The target is a hemerythrin-like domain-containing protein from Desulfobulbales: MKLEWNDEYSTGNDEIDEQHKRWVGLFNRLDDVLLSKEQDKMKQTRSEVLKEMFDYVEYHFKFEEDYMASIGYPDAEKHWRMHKTFRNEIYKLYRDHEEGAIILNTEIMGTIRNWLIDHILKQDTKIMVYLREKE

The starting design is a 72-residue minibinder: RAEHLSEEARAAMEEMLAYLESRPEEHGESVAEIEERFRALMEEMLSDPDYTDEDVFDYLRFVRKMVEPAEQ

The site is a largely helical surface of the target. It includes acidic residues (Glu65, Asp66, Glu77), basic ones (Lys62, Arg81, Lys84, Arg87), the aromatic Trp80, and the small Ala69, Ser70 and Ala76. The binder faces it with its second and third helices and the loop between them.

All structures here, and every judgement of whether binding rises, falls or holds, are computed rather than measured. Each edit is made to the working design, the best one so far, and compared with it.

## Design 1: Phe62 to Arg

Would changing Phe62 to Arg, in the binder's third helix, make predicted binding weaker or stronger?

Result: Weaker, the prediction says. Phe62 rests against the target's Glu65, Ala76 and Trp80, while the arginine variant has no reliable modelled placement. Arginine might have paired with a nearby carboxylate, but its charged tip is probably a poor match for the alanine and tryptophan.

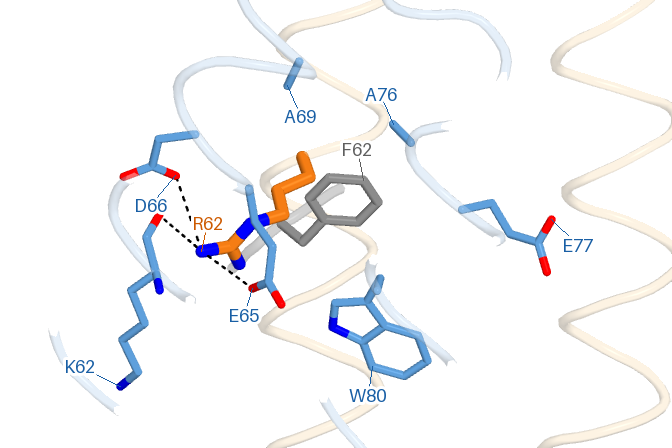
Phe62 to Arg, with the old side chain in gray, the new one in orange, and target residues including Glu65, Ala76 and Trp80 in blue. In every panel, a dashed line is a polar contact in that particular model; the text goes by what most predictions agree on, which may be fewer bonds.

## Design 2: Arg37 to Ile

Is the Arg37 to Ile variant predicted to bind more strongly?

Result: No, it is predicted to bind more weakly. Arg37, in the binder's second helix, lies against the target's Glu77. Isoleucine is shorter and uncharged, so it plausibly gives up a useful attraction, though the modelled complex is too uncertain to show this.

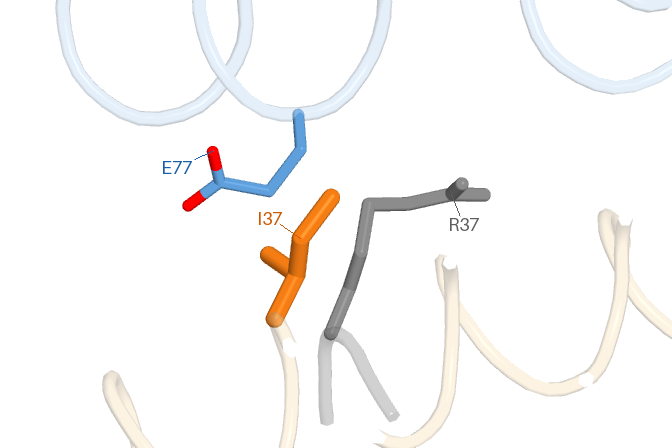
Arg37 to Ile, beside the target's Glu77.

## Design 3: Phe62 to His

What's the verdict on Phe62 to His?

Result: Unfavourable, with weaker predicted binding. Histidine keeps a flat ring where phenylalanine meets the target's Ala76 and Trp80, yet no dependable binding arrangement emerges. A ring alone is evidently not enough, perhaps because this one is polar.

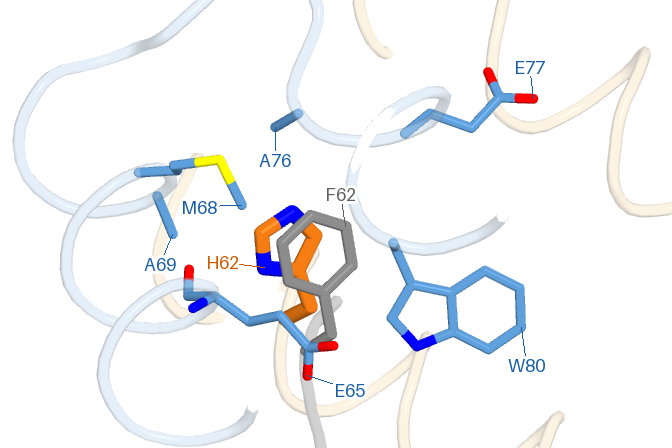
Phe62 to His, near the target's Glu65, Ala76 and Trp80.

## Design 4: Phe62 to Asp

Would the Phe62 to Asp variant be expected to bind more weakly than the working design, or more strongly?

Result: Much more weakly, the prediction suggests. The binder again cannot be placed with confidence. Aspartate removes the nonpolar surface and would put a negative charge near the target's Glu65 and Glu77, which may be why it fares worse than arginine or histidine.

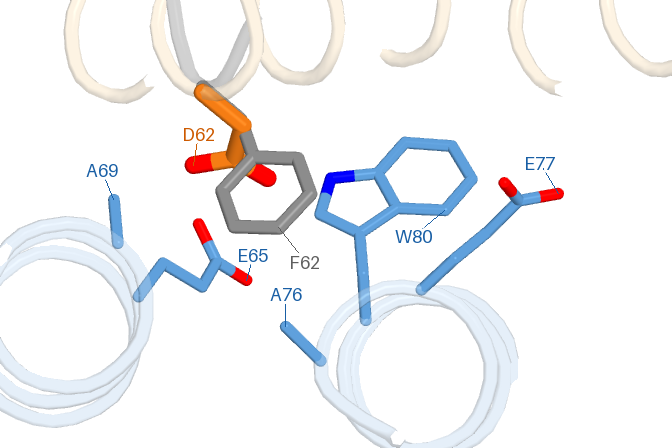
Phe62 to Asp, laid onto the earlier design's pose, near the target's Glu65, Glu77 and Trp80.

## Design 5: Phe62 to Val

Is the Phe62 to Val variant predicted to bind more strongly?

Result: Yes, its computed binding is stronger, and it becomes the working design. Valine only grazes the target's Glu65, Ala69 and Trp80, but other binder residues gain contacts. Asp55 now leans on the target's Trp80 and forms a salt bridge with its Arg87, while Arg61 forms one with its Glu65.

A smaller side chain may let the helix settle more favourably. Taken together, the edits at this position suggest that it suits something compact and nonpolar.

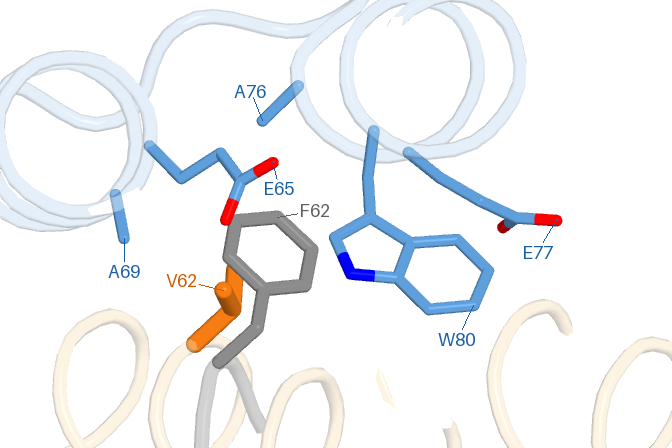
Phe62 to Val, near the target's Glu65, Ala69 and Trp80.

## Design 6: Leu41 to Met

What's the verdict on Leu41 to Met, in the binder's second helix?

Result: Unfavourable, as computed binding weakens. Leucine sits against the target's Glu77 and Trp80, whereas the longer, more flexible methionine meets its Arg81 instead. The binder's Met66 picks up the target's Glu77, but the salt bridge from binder Asp55 to target Arg87 is lost. Leucine's branched shape seems the better fit.

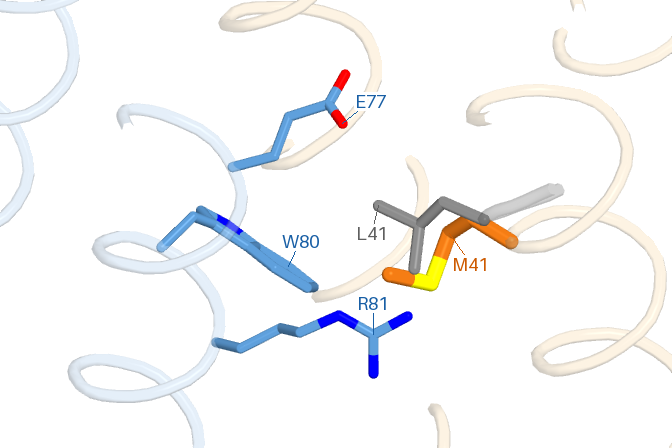
Leu41 to Met, with the target's Glu77, Trp80 and Arg81.

## Design 7: Pro69 to Asn

Would Pro69 to Asn, near the end of the binder's third helix, weaken predicted binding or strengthen it?

Result: Strengthen it, most likely, so the edit is carried forward. Proline makes no lasting contact with the target, while asparagine reaches the target's Ser70. The gain comes even though the binder's Leu41 slips off the target's Trp80. It could reflect the new contact or the removal of proline, which cannot donate a helical backbone hydrogen bond.

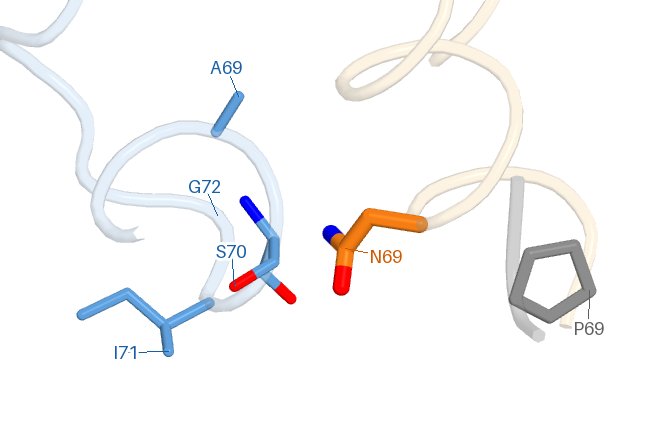
Pro69 to Asn, near the target's Ala69, Ser70 and Ile71.

## Design 8: Glu43 to Ala

Is the Glu43 to Ala variant predicted to bind more strongly?

Result: No, it appears comparable, and the working design stays as it is. Neither side chain at this spot in the binder's second helix keeps in touch with the target, so the charge seems dispensable.

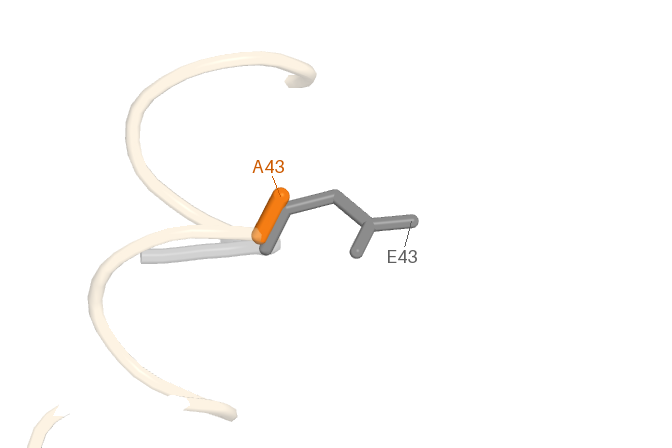
Glu43 to Ala, with no target residue close enough to be drawn.

## Design 9: Arg61 to Tyr and Met66 to Val

What's the verdict on Arg61 to Tyr together with Met66 to Val, both in the binder's third helix?

Result: Very unfavourable, with far weaker predicted binding. Arg61 forms salt bridges with the target's Glu65 and Asp66, despite lying near its positive Lys62, and Met66 covers the target's Ala69. The variant has no trustworthy placement. Tyrosine cannot make those salt bridges and valine has less reach than methionine, but the two effects cannot be separated.

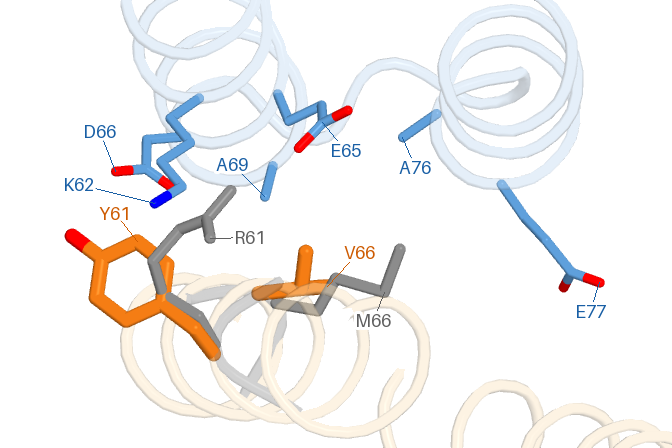
Arg61 to Tyr and Met66 to Val, laid onto the earlier design's pose, near the target's Glu65, Asp66 and Ala69.

## Design 10: Glu44 to Arg and Tyr59 to Ala

Would Glu44 to Arg in the binder's second helix, with Tyr59 to Ala in its third, make modelled binding weaker or stronger?

Result: Far weaker, most likely. Glu44's salt bridge with the target's Arg81 gives way to two positive charges side by side. Tyr59 spans the target's Glu77 and Trp80, but alanine reaches only Trp80. The binder's Met45 also leaves that tryptophan, although Leu41 gains contact with it and with the target's Arg81. Either edit, or both, could explain the drop.

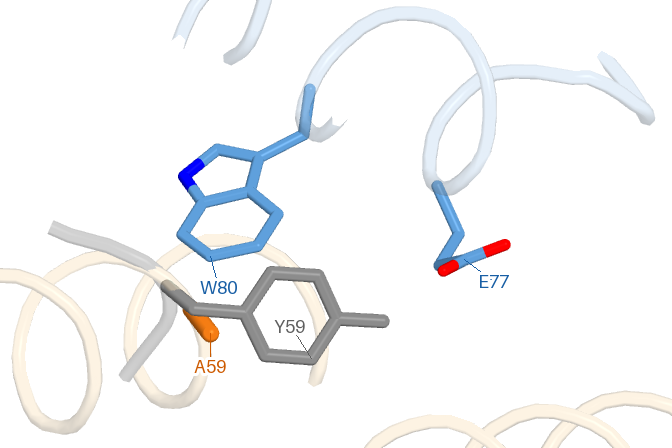
Tyr59 to Ala, with the target's Glu77 and Trp80.

## Design 11: Asn69 to Lys

Is the Asn69 to Lys variant predicted to bind more strongly?

Result: No, it appears about equal, so asparagine stays. Lysine keeps the contact with the target's Ser70 and extends to its Ile71, while the binder's Leu41 returns to the target's Trp80. Extra contacts do not necessarily improve the prediction.

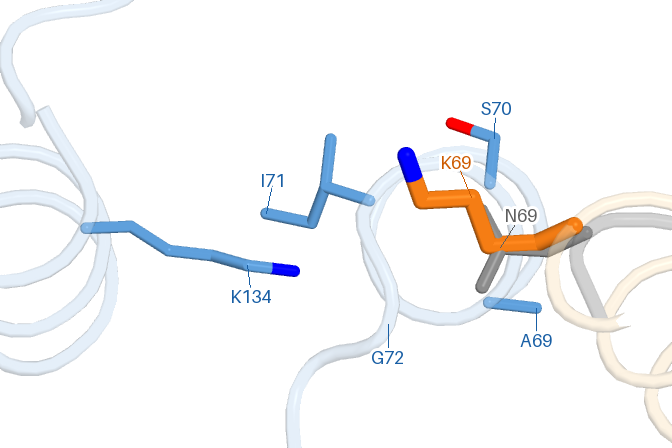
Asn69 to Lys, near the target's Ser70, Ile71 and Lys134.

## Design 12: Val63 to Ala and Lys65 to Ile

What's the verdict on Val63 to Ala combined with Lys65 to Ile, both in the binder's third helix?

Result: Favourable. Predicted binding improves, and both edits join the working design. Lys65 touches only the target's Asp66, without a salt bridge. Isoleucine keeps that contact and adds the target's Ala69 and Ser70, small residues that a branched nonpolar group can cover. The binder's Leu41 also regains the target's Trp80.

Position 63 has no steady target contact before or after. That makes isoleucine the more obvious explanation, but alanine could help by stabilising the helix, and neither edit is tested alone.

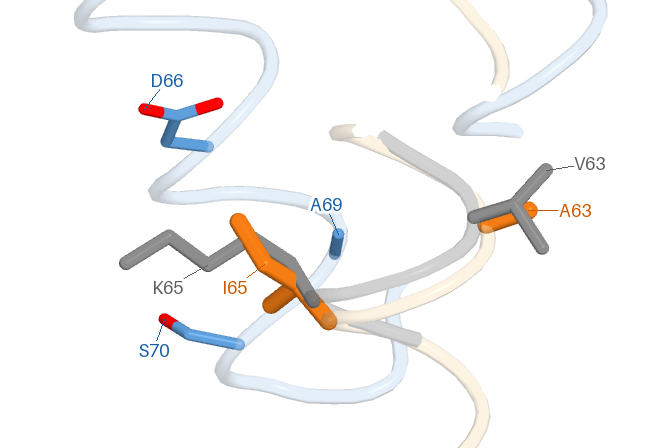
Lys65 to Ile and Val63 to Ala, with the target's Asp66, Ala69 and Ser70.

## Design 13: Tyr51 to Lys and Arg61 to His

Would a variant with Tyr51 to Lys and Arg61 to His be expected to bind more weakly or more strongly?

Result: Much more weakly, according to the prediction, and its position on the target is uncertain. Tyr51, in the binder's loop, nestles against the target's Trp80 and Lys84, so lysine there would lose the ring and bring like charges together. Histidine, short and mostly neutral, is unlikely to preserve Arg61's salt bridges to the target's Glu65 and Asp66. This second large loss involving Arg61 suggests it matters, though another edit accompanies it both times.

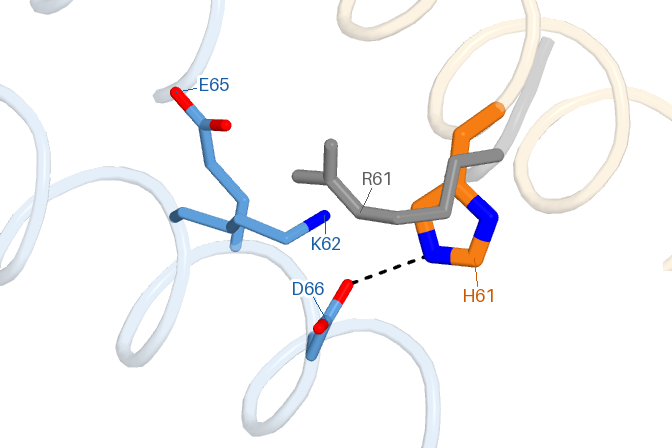
Arg61 to His, with the target's Lys62, Glu65 and Asp66.

## Design 14: His27 to Tyr

Is the His27 to Tyr variant predicted to bind more strongly?

Result: No, it looks much the same, and the edit is not kept. This binder loop position lies away from the interface, and neither ring engages the target.

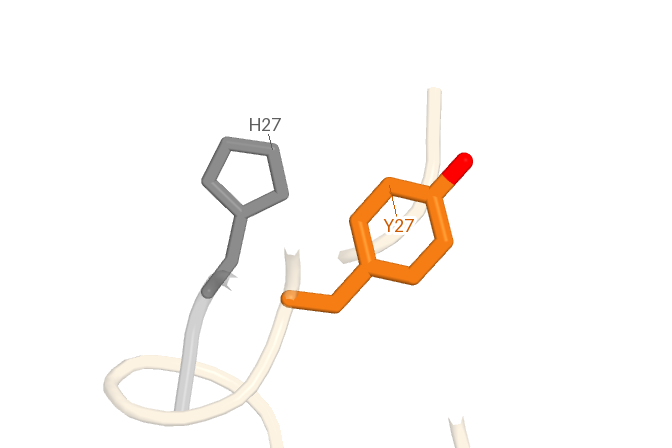
His27 to Tyr, with no target residue near enough to show.

## Design 15: Tyr59 to Val

What's the verdict on Tyr59 to Val?

Result: Unfavourable, with weaker modelled binding. Like alanine earlier, valine still meets the target's Trp80 but loses its Glu77. This time the edit stands alone, which supports the idea that this position needs tyrosine's size to span both residues.

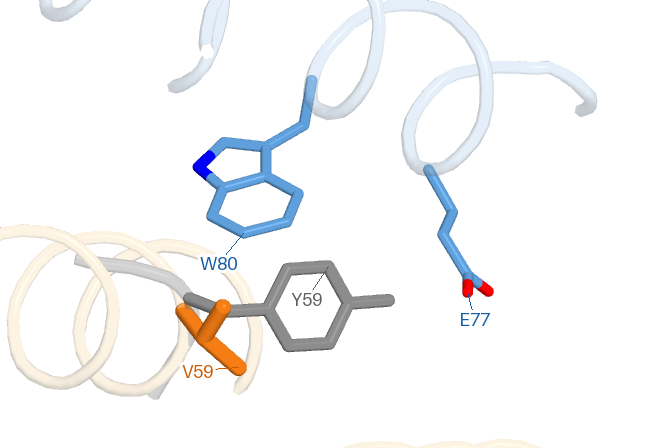
Tyr59 to Val, with the target's Glu77 and Trp80.

## Design 16: Ser30 to Pro and Phe38 to Tyr

Would Ser30 to Pro with Phe38 to Tyr, both in the binder's second helix, weaken computed binding or strengthen it?

Result: Probably neither. The prediction is roughly equal, and the working design is unchanged. Neither position holds a contact with the target before or after, and the binder seems to tolerate the pair.

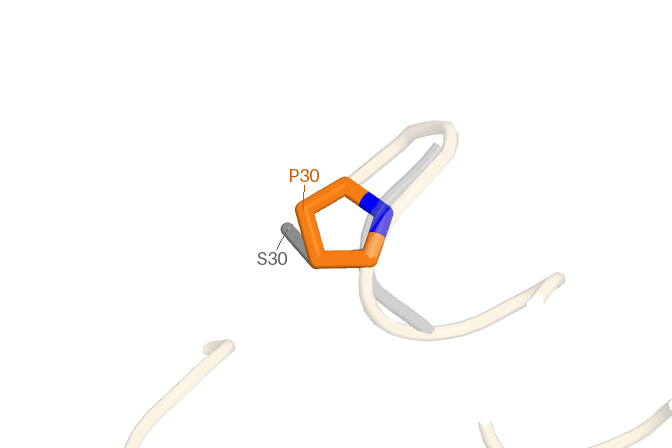
Ser30 to Pro, with no target residue close enough to be drawn.

## Design 17: Glu36 to Arg and Asn69 to His

Is the variant with Glu36 to Arg and Asn69 to His predicted to bind more strongly?

Result: No, it appears comparable, so neither edit is kept. Position 36, in the binder's second helix, stays clear of the target. Histidine hydrogen-bonds to the backbone of the target's Ser70 and extends asparagine's contact to the target's Ile71 and Gly72. The binder's Arg37 also gains a hydrogen bond to the backbone of the target's Pro74. The contacts do not explain why no gain follows.

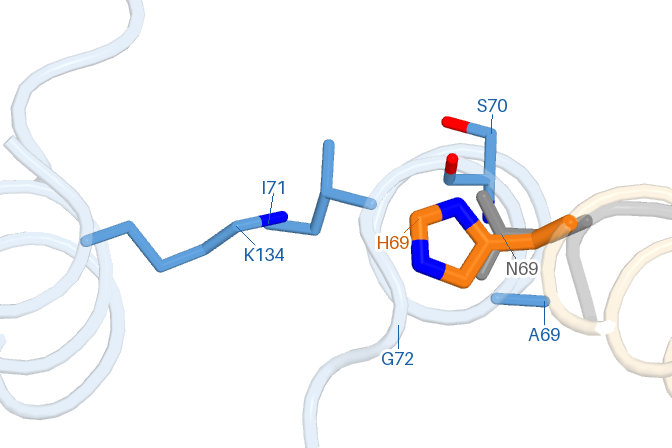
Asn69 to His, near the target's Ser70, Ile71 and Gly72.

## What this target wants

The best overall is design 12, which carries Phe62 to Val, Val63 to Ala, Lys65 to Ile and Pro69 to Asn. It has a confidently modelled interface and is predicted to bind far better than the start.

Its sequence is: RAEHLSEEARAAMEEMLAYLESRPEEHGESVAEIEERFRALMEEMLSDPDYTDEDVFDYLRVARIMVENAEQ

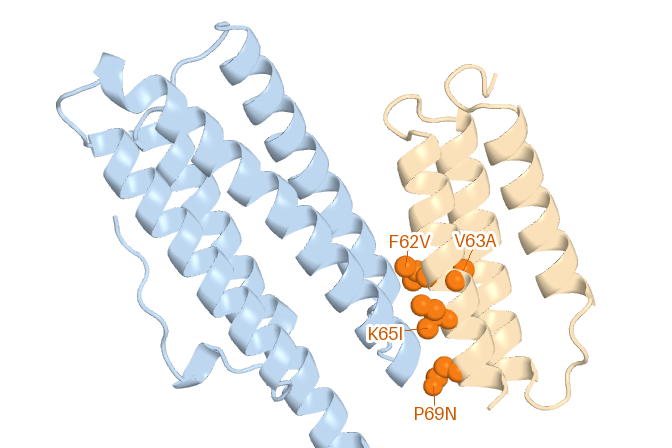
The whole final complex, with the target in pale blue, the binder in pale orange, and side chains that differ from the start as orange spheres.

The predictions favour nonpolar and aromatic cover for the target's Trp80, supplied by the binder's Leu41, Tyr51 and Tyr59. Around it they favour complementary charges. The binder's Arg37 pairs with the target's Glu77, and its Arg61 with the target's Glu65 and Asp66. Its acidic Glu44, Asp55 and Asp58 pair with the target's Arg81, Lys84 and Arg87, respectively. Of these charged binder residues, only Arg37 is tested alone.

Near the target's Ala69 and Ser70, the favoured design has nonpolar Ile65 and Met66. Binder position 62 does best with small, nonpolar valine, and position 69 accepts asparagine, lysine or histidine in place of proline.

The predictions argue against polar or charged groups at binder position 62, methionine at 41, a small side chain at 59, and edits that break the salt bridges. The edits tried at binder positions 27, 30, 38 and 43, away from the interface, offer no predicted gain.